The target is the IST1 homolog from Pneumocystis.

Target sequence: MSQDVLLNKLKIQIKLCINRLRLVQQKMAAVHKQQQKELVVLLEKNKIENAMIKAENIIREDIKRELLGILELYCDVLLSRCCFLKRGHCHEQIHQAVSTLIYSMPRCEIKEFNKMNEIFRLYFGKEFIQDSIENKHNIVDPKVVEKLRYDALNNDLVENYLQKIMHLYNIGQNDKLNTFNILDSAAFCNEGFEELKKSQDSNPTSTIHSLPVSDDSESHSKSSIYLHNCNKDTSNNISNMDQLWARFERLKQN

Starting minibinder sequence: SDENDFPMDNIEVFLEQMPAALEDPAQRRNLIELISEFIEVYREDFSDDQLDLLESMRSMLRAAE

The two are predicted to dock like this:
Amino acid sequence: MSQDVLLNKLKIQIKLCINRLRLVQQKMAAVHKQQQKELVVLLEKNKIENAMIKAENIIREDIKRELLGILELYCDVLLSRCCFLKRGHCHEQIHQAVSTLIYSMPRCEIKEFNKMNEIFRLYFGKEFIQDSIENKHNIVDPKVVEKLRYDALNNDLVENYLQKIMHLYNIGQNDKLNTFNILDSAAFCNEGFEELKKSQDSNPTSTIHSLPVSDDSESHSKSSIYLHNCNKDTSNNISNMDQLWARFERLKQN
Amino acid sequence: SDENDFPMDNIEVFLEQMPAALEDPAQRRNLIELISEFIEVYREDFSDDQLDLLESMRSMLRAAE
């Protein structure tokens, strides 16, 4: 396979990975907001044991979402530095990105990485792939290694998170002291929000939740919500999409 | 089927994204570009039926705007 063909296949595979990473992150962010609302209800009902379990799951999912953001950045790095991709030695300018993506493949269950890593094997050989999977030379980004550890959560982290949620929503006794420091809570909800916090000691964008008024409007209209787009999609796009899926399933069986 | 499995995995990913792309012009444009590049780069790896399916998907996206 020529170098130009191999590079073009790698580039499109990286773009497919980026697209998948973005979509998963968006879905996880939406689920996170709903799970946090349910956690607040549990805390208001004084169901602390259930709240601890739900909080642990919320934290695990948020760590995973942050991990996926880091992997997306490494994919972007590879696209911008693709001139360093040559068979044989992995250039130092791309080494951490390549090894971090290889390390993550068996641990984060994103199937689009499988083909990308096969192409890395054609570039750098089996030994390089195995060294990266094992992080043998400590090249892999330490933040990624940490976020992929299964035993990372301890009760202190979960309790800290619960206290911050209780403070944010004025539940219990601790709510007024240290902080209307929304930074911690916002970090779980919106990754770009952290940049705003740095540039603004201005007003707490806890006010982001002042847009909860918009949540309010949405819940206020929920009895009349007819217009979930689902109905429109059902009338037109589902028929066409069903035909495409049927063709796909027929081809898959062959 | 080993070689056919790879193109089918990517086709499935595109199908999963189509409902959102049909409603959002930015996602639609992005998905059209991804499908087009995938076809161009991997054309020799597809069966004719796989290519026809990809072209139908792209045509549906283009018809939405």

Nothing here is measured; every structure and outcome is a computed prediction.

Q: Are the binder changes F6->L, I11->S and L34->M predicted to weaken or strengthen its grip on the target?

A: Neither; the predicted grip is essentially unchanged. Binder L6 keeps target K115 but loses Q13, S11 still meets target F248, and M34 trades target K15 for L16. The starting design remains the template, the best design so far, from which each mutant is made.

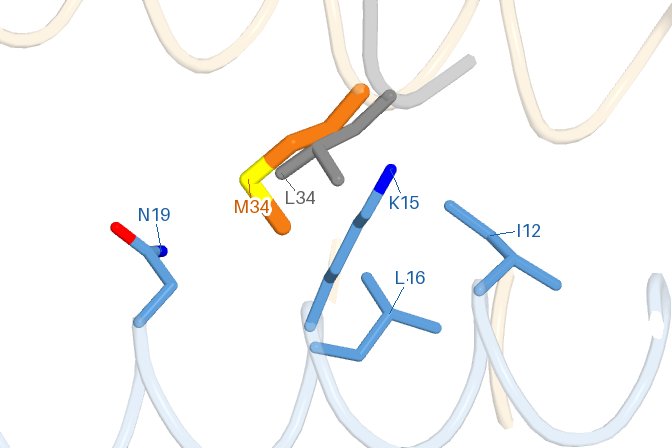
L34->M beside target I12, K15, L16 and N19, with the old side chain gray, the new one orange and target residues blue. These views use one predicted model apiece and draw its polar contacts as dashes; the text counts only contacts that most of the models share.

Q: Would L34->D, F38->M and Y42->D likely compromise the binder's hold?

A: Yes, the predicted hold is far weaker. Binder D34 forms a salt bridge with target K15 but leaves N19. M38 gains contact with target I12, D42 loses it, and the binder shifts. Two small acids probably cover this partly nonpolar surface poorly.

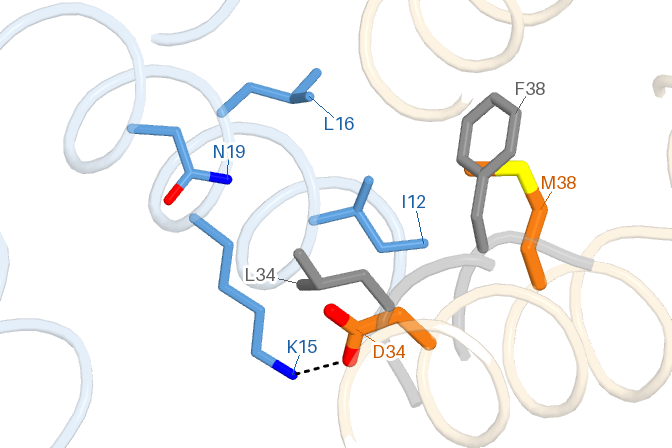
L34->D and F38->M beside target I12, K15, L16 and N19.

Q: Do Q27->R and M60->F make this a better or a worse binder?

A: A better one, by prediction. Binder position 27, previously without a lasting contact, now hydrogen-bonds to target Q26. Where M60 met target N240 and M241, F60 also reaches N237 and L244, suggesting that the broad ring fills this site better. Either change may contribute, and both enter the template.

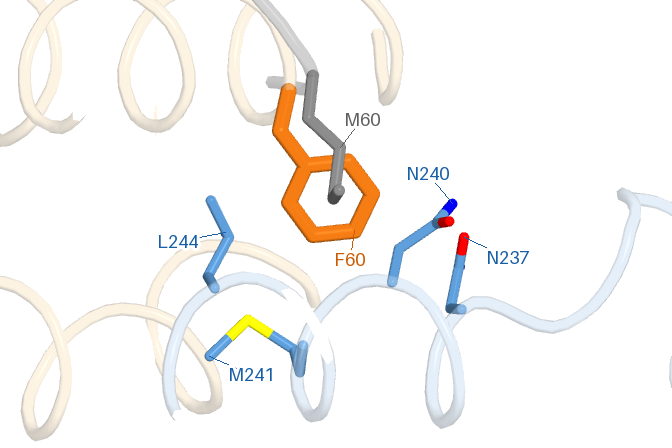
M60->F beside target N237, N240, M241 and L244.

Q: Do E12->R, E16->S and R27->Y disrupt association with the target?

A: Yes, modelled association suffers. Binder E12 and E16 both give up salt bridges with target K111, and R12 brings a positive charge near target K111 and K252, which probably repel it. Y27 rests against target N19 and L23, but the hydrogen bond to Q26 is gone.

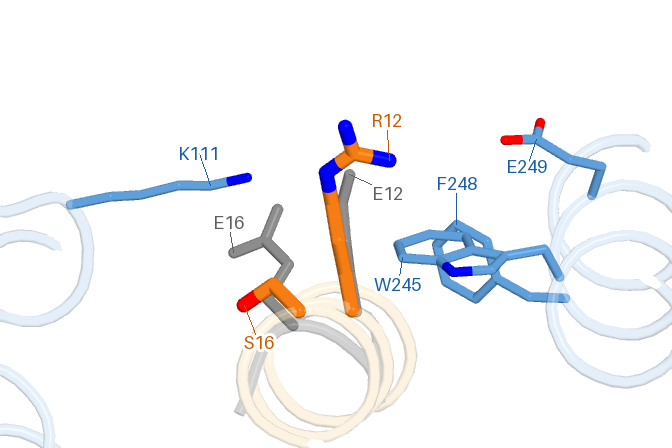
E12->R and E16->S beside target K111, W245, F248 and E249.

Q: Does the mutant with L15->A, F38->I and Y42->M outperform the template?

A: No, it is predicted to bind far worse. Binder L15 lies against target L244, W245 and F248; alanine keeps only W245 of these, though it adds a backbone hydrogen bond with target Y226. I38 and M42 still touch target I12, but the tyrosine's hydrogen bond to target Q13 disappears. Lost hydrophobic bulk is a plausible cause.

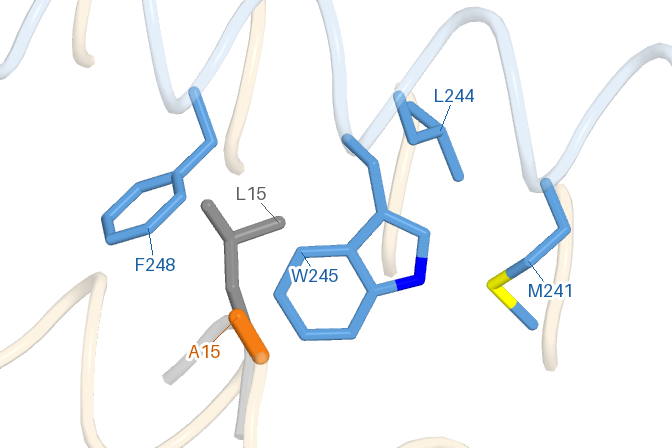
L15->A beside target M241, L244, W245 and F248.

Q: Would F14->Y, V41->T and F60->T disrupt binding?

A: Yes, predicted binding falls sharply. Binder Y14 keeps target L16, but T41 loses target I12, and T60 retains only target L244 from the ring's wide footprint. All three changes add polarity, which may suit these packing sites badly.

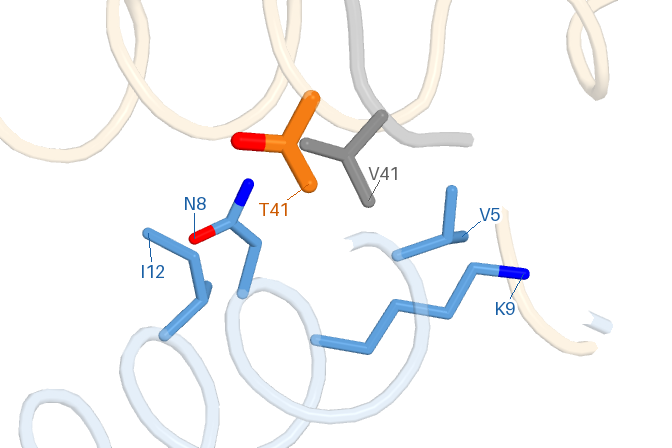
V41->T beside target V5, N8, K9 and I12.

Q: Do N10->Q, L22->A and I39->M weaken or strengthen the grip?

A: They strengthen the predicted grip, and all three join the template. Binder N10 only grazes target L16, whereas the longer Q10 settles against it. A22 gives up target M241, which binder P19 now contacts, and position 39 stays off the interface. Glutamine's reach may help, but it is not tested alone.

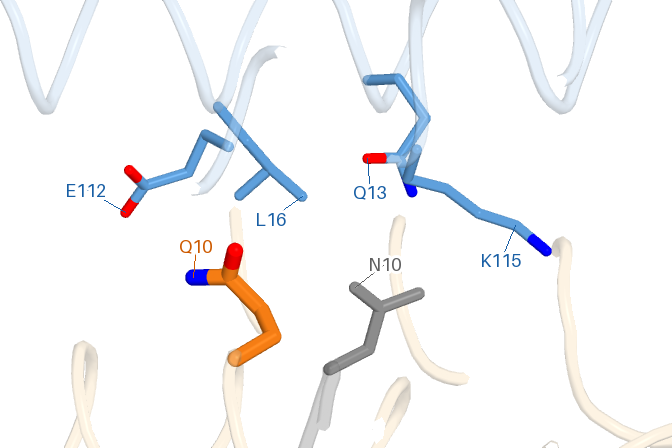
N10->Q beside target Q13, L16, E112 and K115.

Q: Would E37->D and E40->A likely compromise the hold?

A: Yes, the hold is expected to loosen. The shorter binder D37 keeps its salt bridge with target K15 but no longer nestles against I12 and K15. Binder Y42 replaces F38 against target I12. Position 40 has no lasting target contact either way, and the responsible change is uncertain.

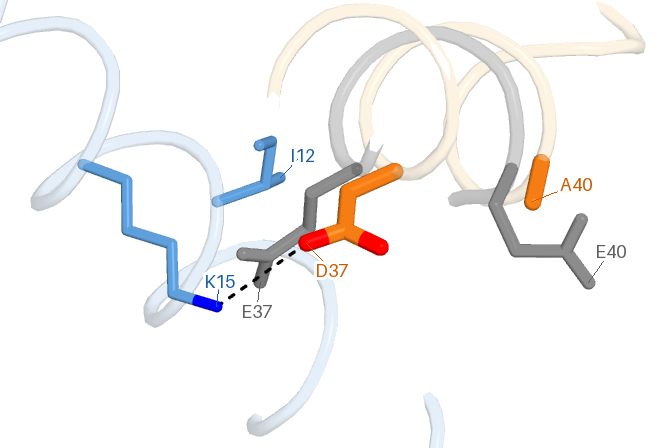
E37->D and E40->A, with target I12 and K15.

Q: Do F6->L and E37->D yield a better or a worse binder?

A: A far worse one, as computed. Yet binder L6 still meets target K115, and D37 retains target I12 and the K15 salt bridge, losing only its packing against K15. Binder Y42 again replaces F38 at target I12. These small differences do not explain so large a drop.

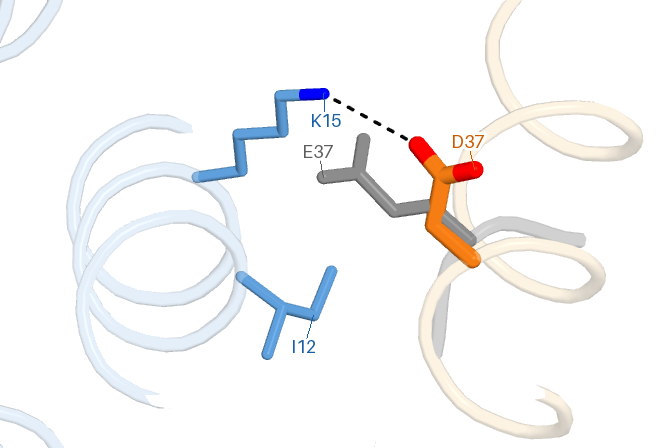
E37->D beside target I12 and K15.

Q: Do I11->T, A20->E and E37->D disrupt association?

A: No, predicted association improves, and this mutant becomes the template. Binder T11 keeps target F248, position 20 stays unengaged, and D37 keeps target I12 and the K15 salt bridge. Elsewhere, binder E12 pairs with target K252 and binder Q50 meets target L251, so the benefit may be indirect. E37->D also appears in poorer mutants, so its companions seem to matter.

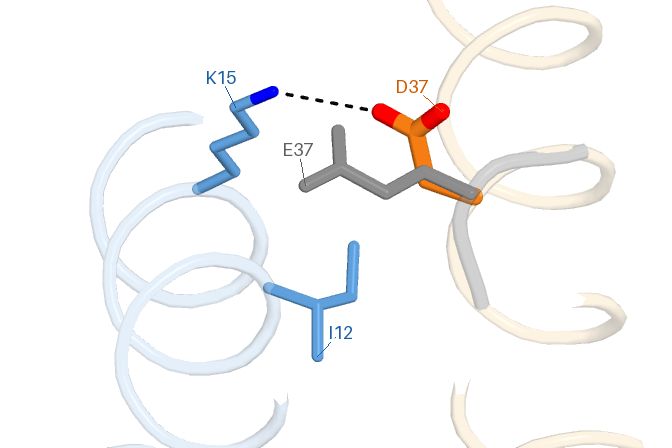
E37->D beside target I12 and K15.

Q: Does the mutant with L15->F, Q17->Y and D37->Y outperform the template?

A: No, its predicted binding is far poorer. Binder F15 adds target L244, but Y17 loses target L23 and the hydrogen bond to N19, while Y37 abandons target I12 and the K15 salt bridge. The binder shifts, perhaps to accommodate three bulky rings.

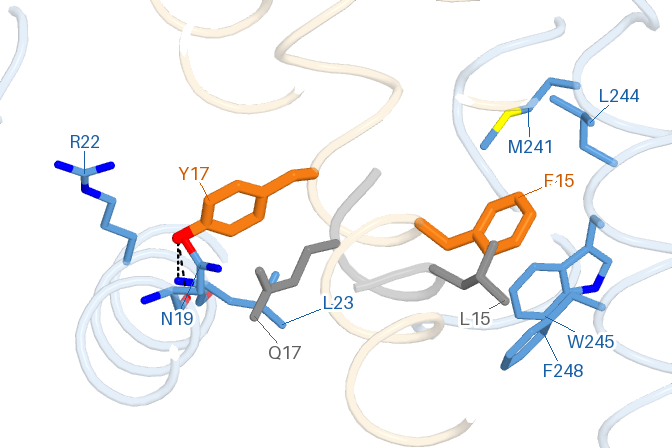
L15->F and Q17->Y beside target N19, R22, L23, L244, W245 and F248.

Q: Would E20->Q, L53->M and F60->L disrupt binding?

A: Yes, modelled binding weakens. Binder Q20 only brushes target N229, and M53 keeps the leucine's target partners, L244, R247, F248 and L251. L60 holds on to target N240 alone, making the missing ring the likeliest cause.

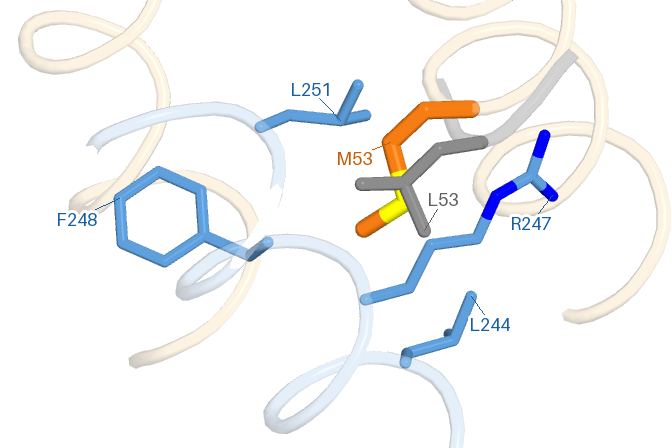
L53->M beside target L244, R247, F248 and L251.

Q: Do E3->D, E12->N and E16->K weaken or strengthen the grip?

A: Neither; the computed grip is comparable, and the template stays. Binder E3 sits near the like-charged target E118, whereas D3 pairs with target K115. N12 loses the salt bridge to target K252 but keeps W245 and F248, and K16 still touches target W245. The electrostatic gains and losses may cancel.

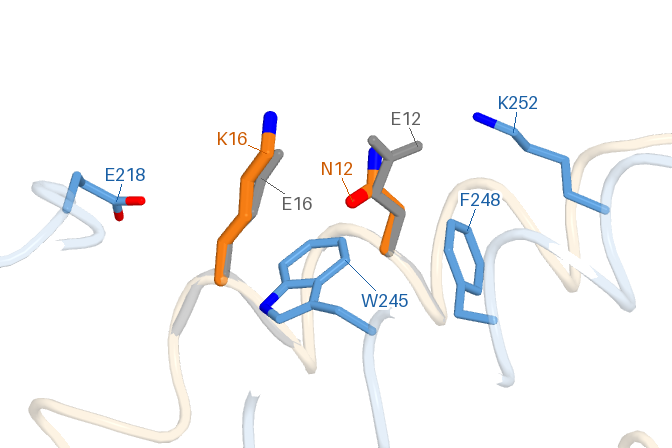
E12->N and E16->K beside target E218, W245, F248 and K252.

Q: Would V13->L and F60->M likely compromise the hold?

A: Yes, the predicted hold is much weaker. Binder L13 reaches target R20 and L23 better than valine does, but M60 loses target L244, and binder N30 loses its hydrogen bond to target N19. Flexible methionine seems a poor substitute for the ring, though L13 may share the blame.

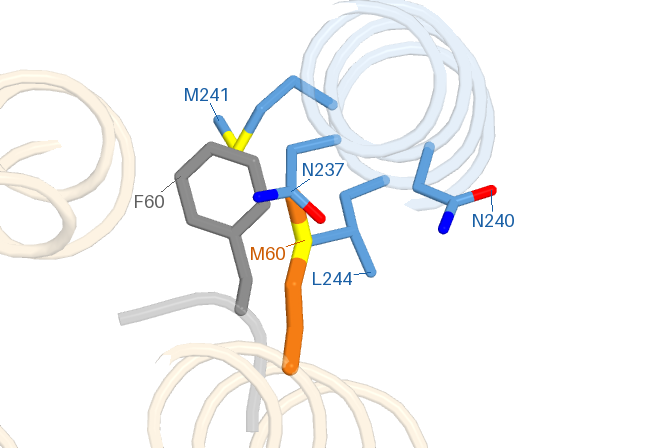
F60->M beside target N237, N240, M241 and L244.

Q: Do T11->I, E55->R and F60->M give a better or a worse binder?

A: A far worse one, by prediction. Binder I11 keeps target F248, and position 55 remains off the interface. M60 again loses target L244, while the salt bridges from binder E12 and D37 to target K252 and K15 break. This fits a preference for phenylalanine at 60 without isolating it.

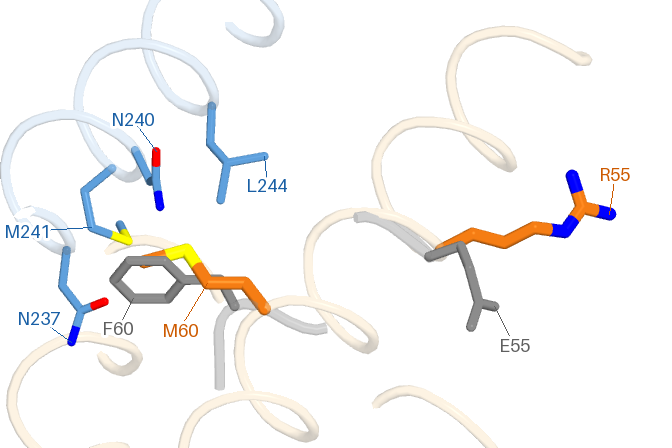
F60->M and E55->R, with target N237, N240, M241 and L244.

The best design overall carries N10->Q, I11->T, A20->E, L22->A, Q27->R, E37->D, I39->M and M60->F, and is predicted to bind far better than the start.

Final sequence: SDENDFPMDQTEVFLEQMPEAAEDPARRRNLIELISDFMEVYREDFSDDQLDLLESMRSFLRAAE

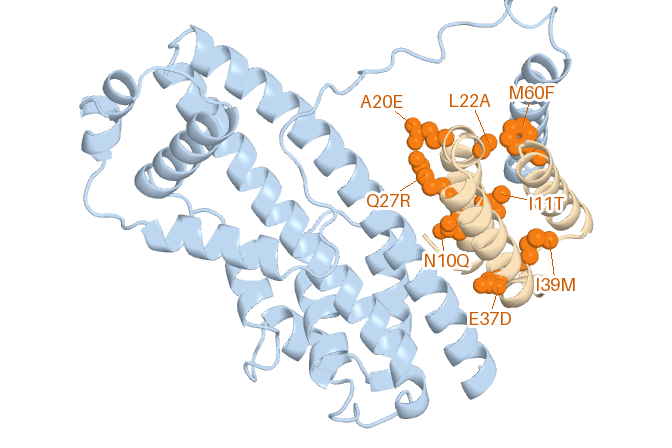
The final complex, with the target pale blue, the binder pale orange and side chains that differ from the start as orange spheres.

The predictions favor hydrophobic cover of two target surfaces, although every mutant combines changes, so individual preferences are inferences. Along target M241, L244, W245, F248 and L251, they favor leucine at binder positions 15 and 53 and, most consistently, phenylalanine at 60. Along target K9, I12 and L16, they favor keeping the nonpolar or aromatic binder residues F14, L34, F38, V41 and Y42.

Around these patches, the best design has binder amides Q17 and N30 hydrogen-bonding to target N19, and binder acids at 37 and 45 pairing with target K15 and K9. Binder positions 11 and 16 appear more tolerant, and 12 accepts a neutral amide. The predictions argue against arginine at binder position 12, alanine at 15, acids at 34 and 42, rings introduced together at 15, 17 and 37, and threonine, leucine or methionine at 60.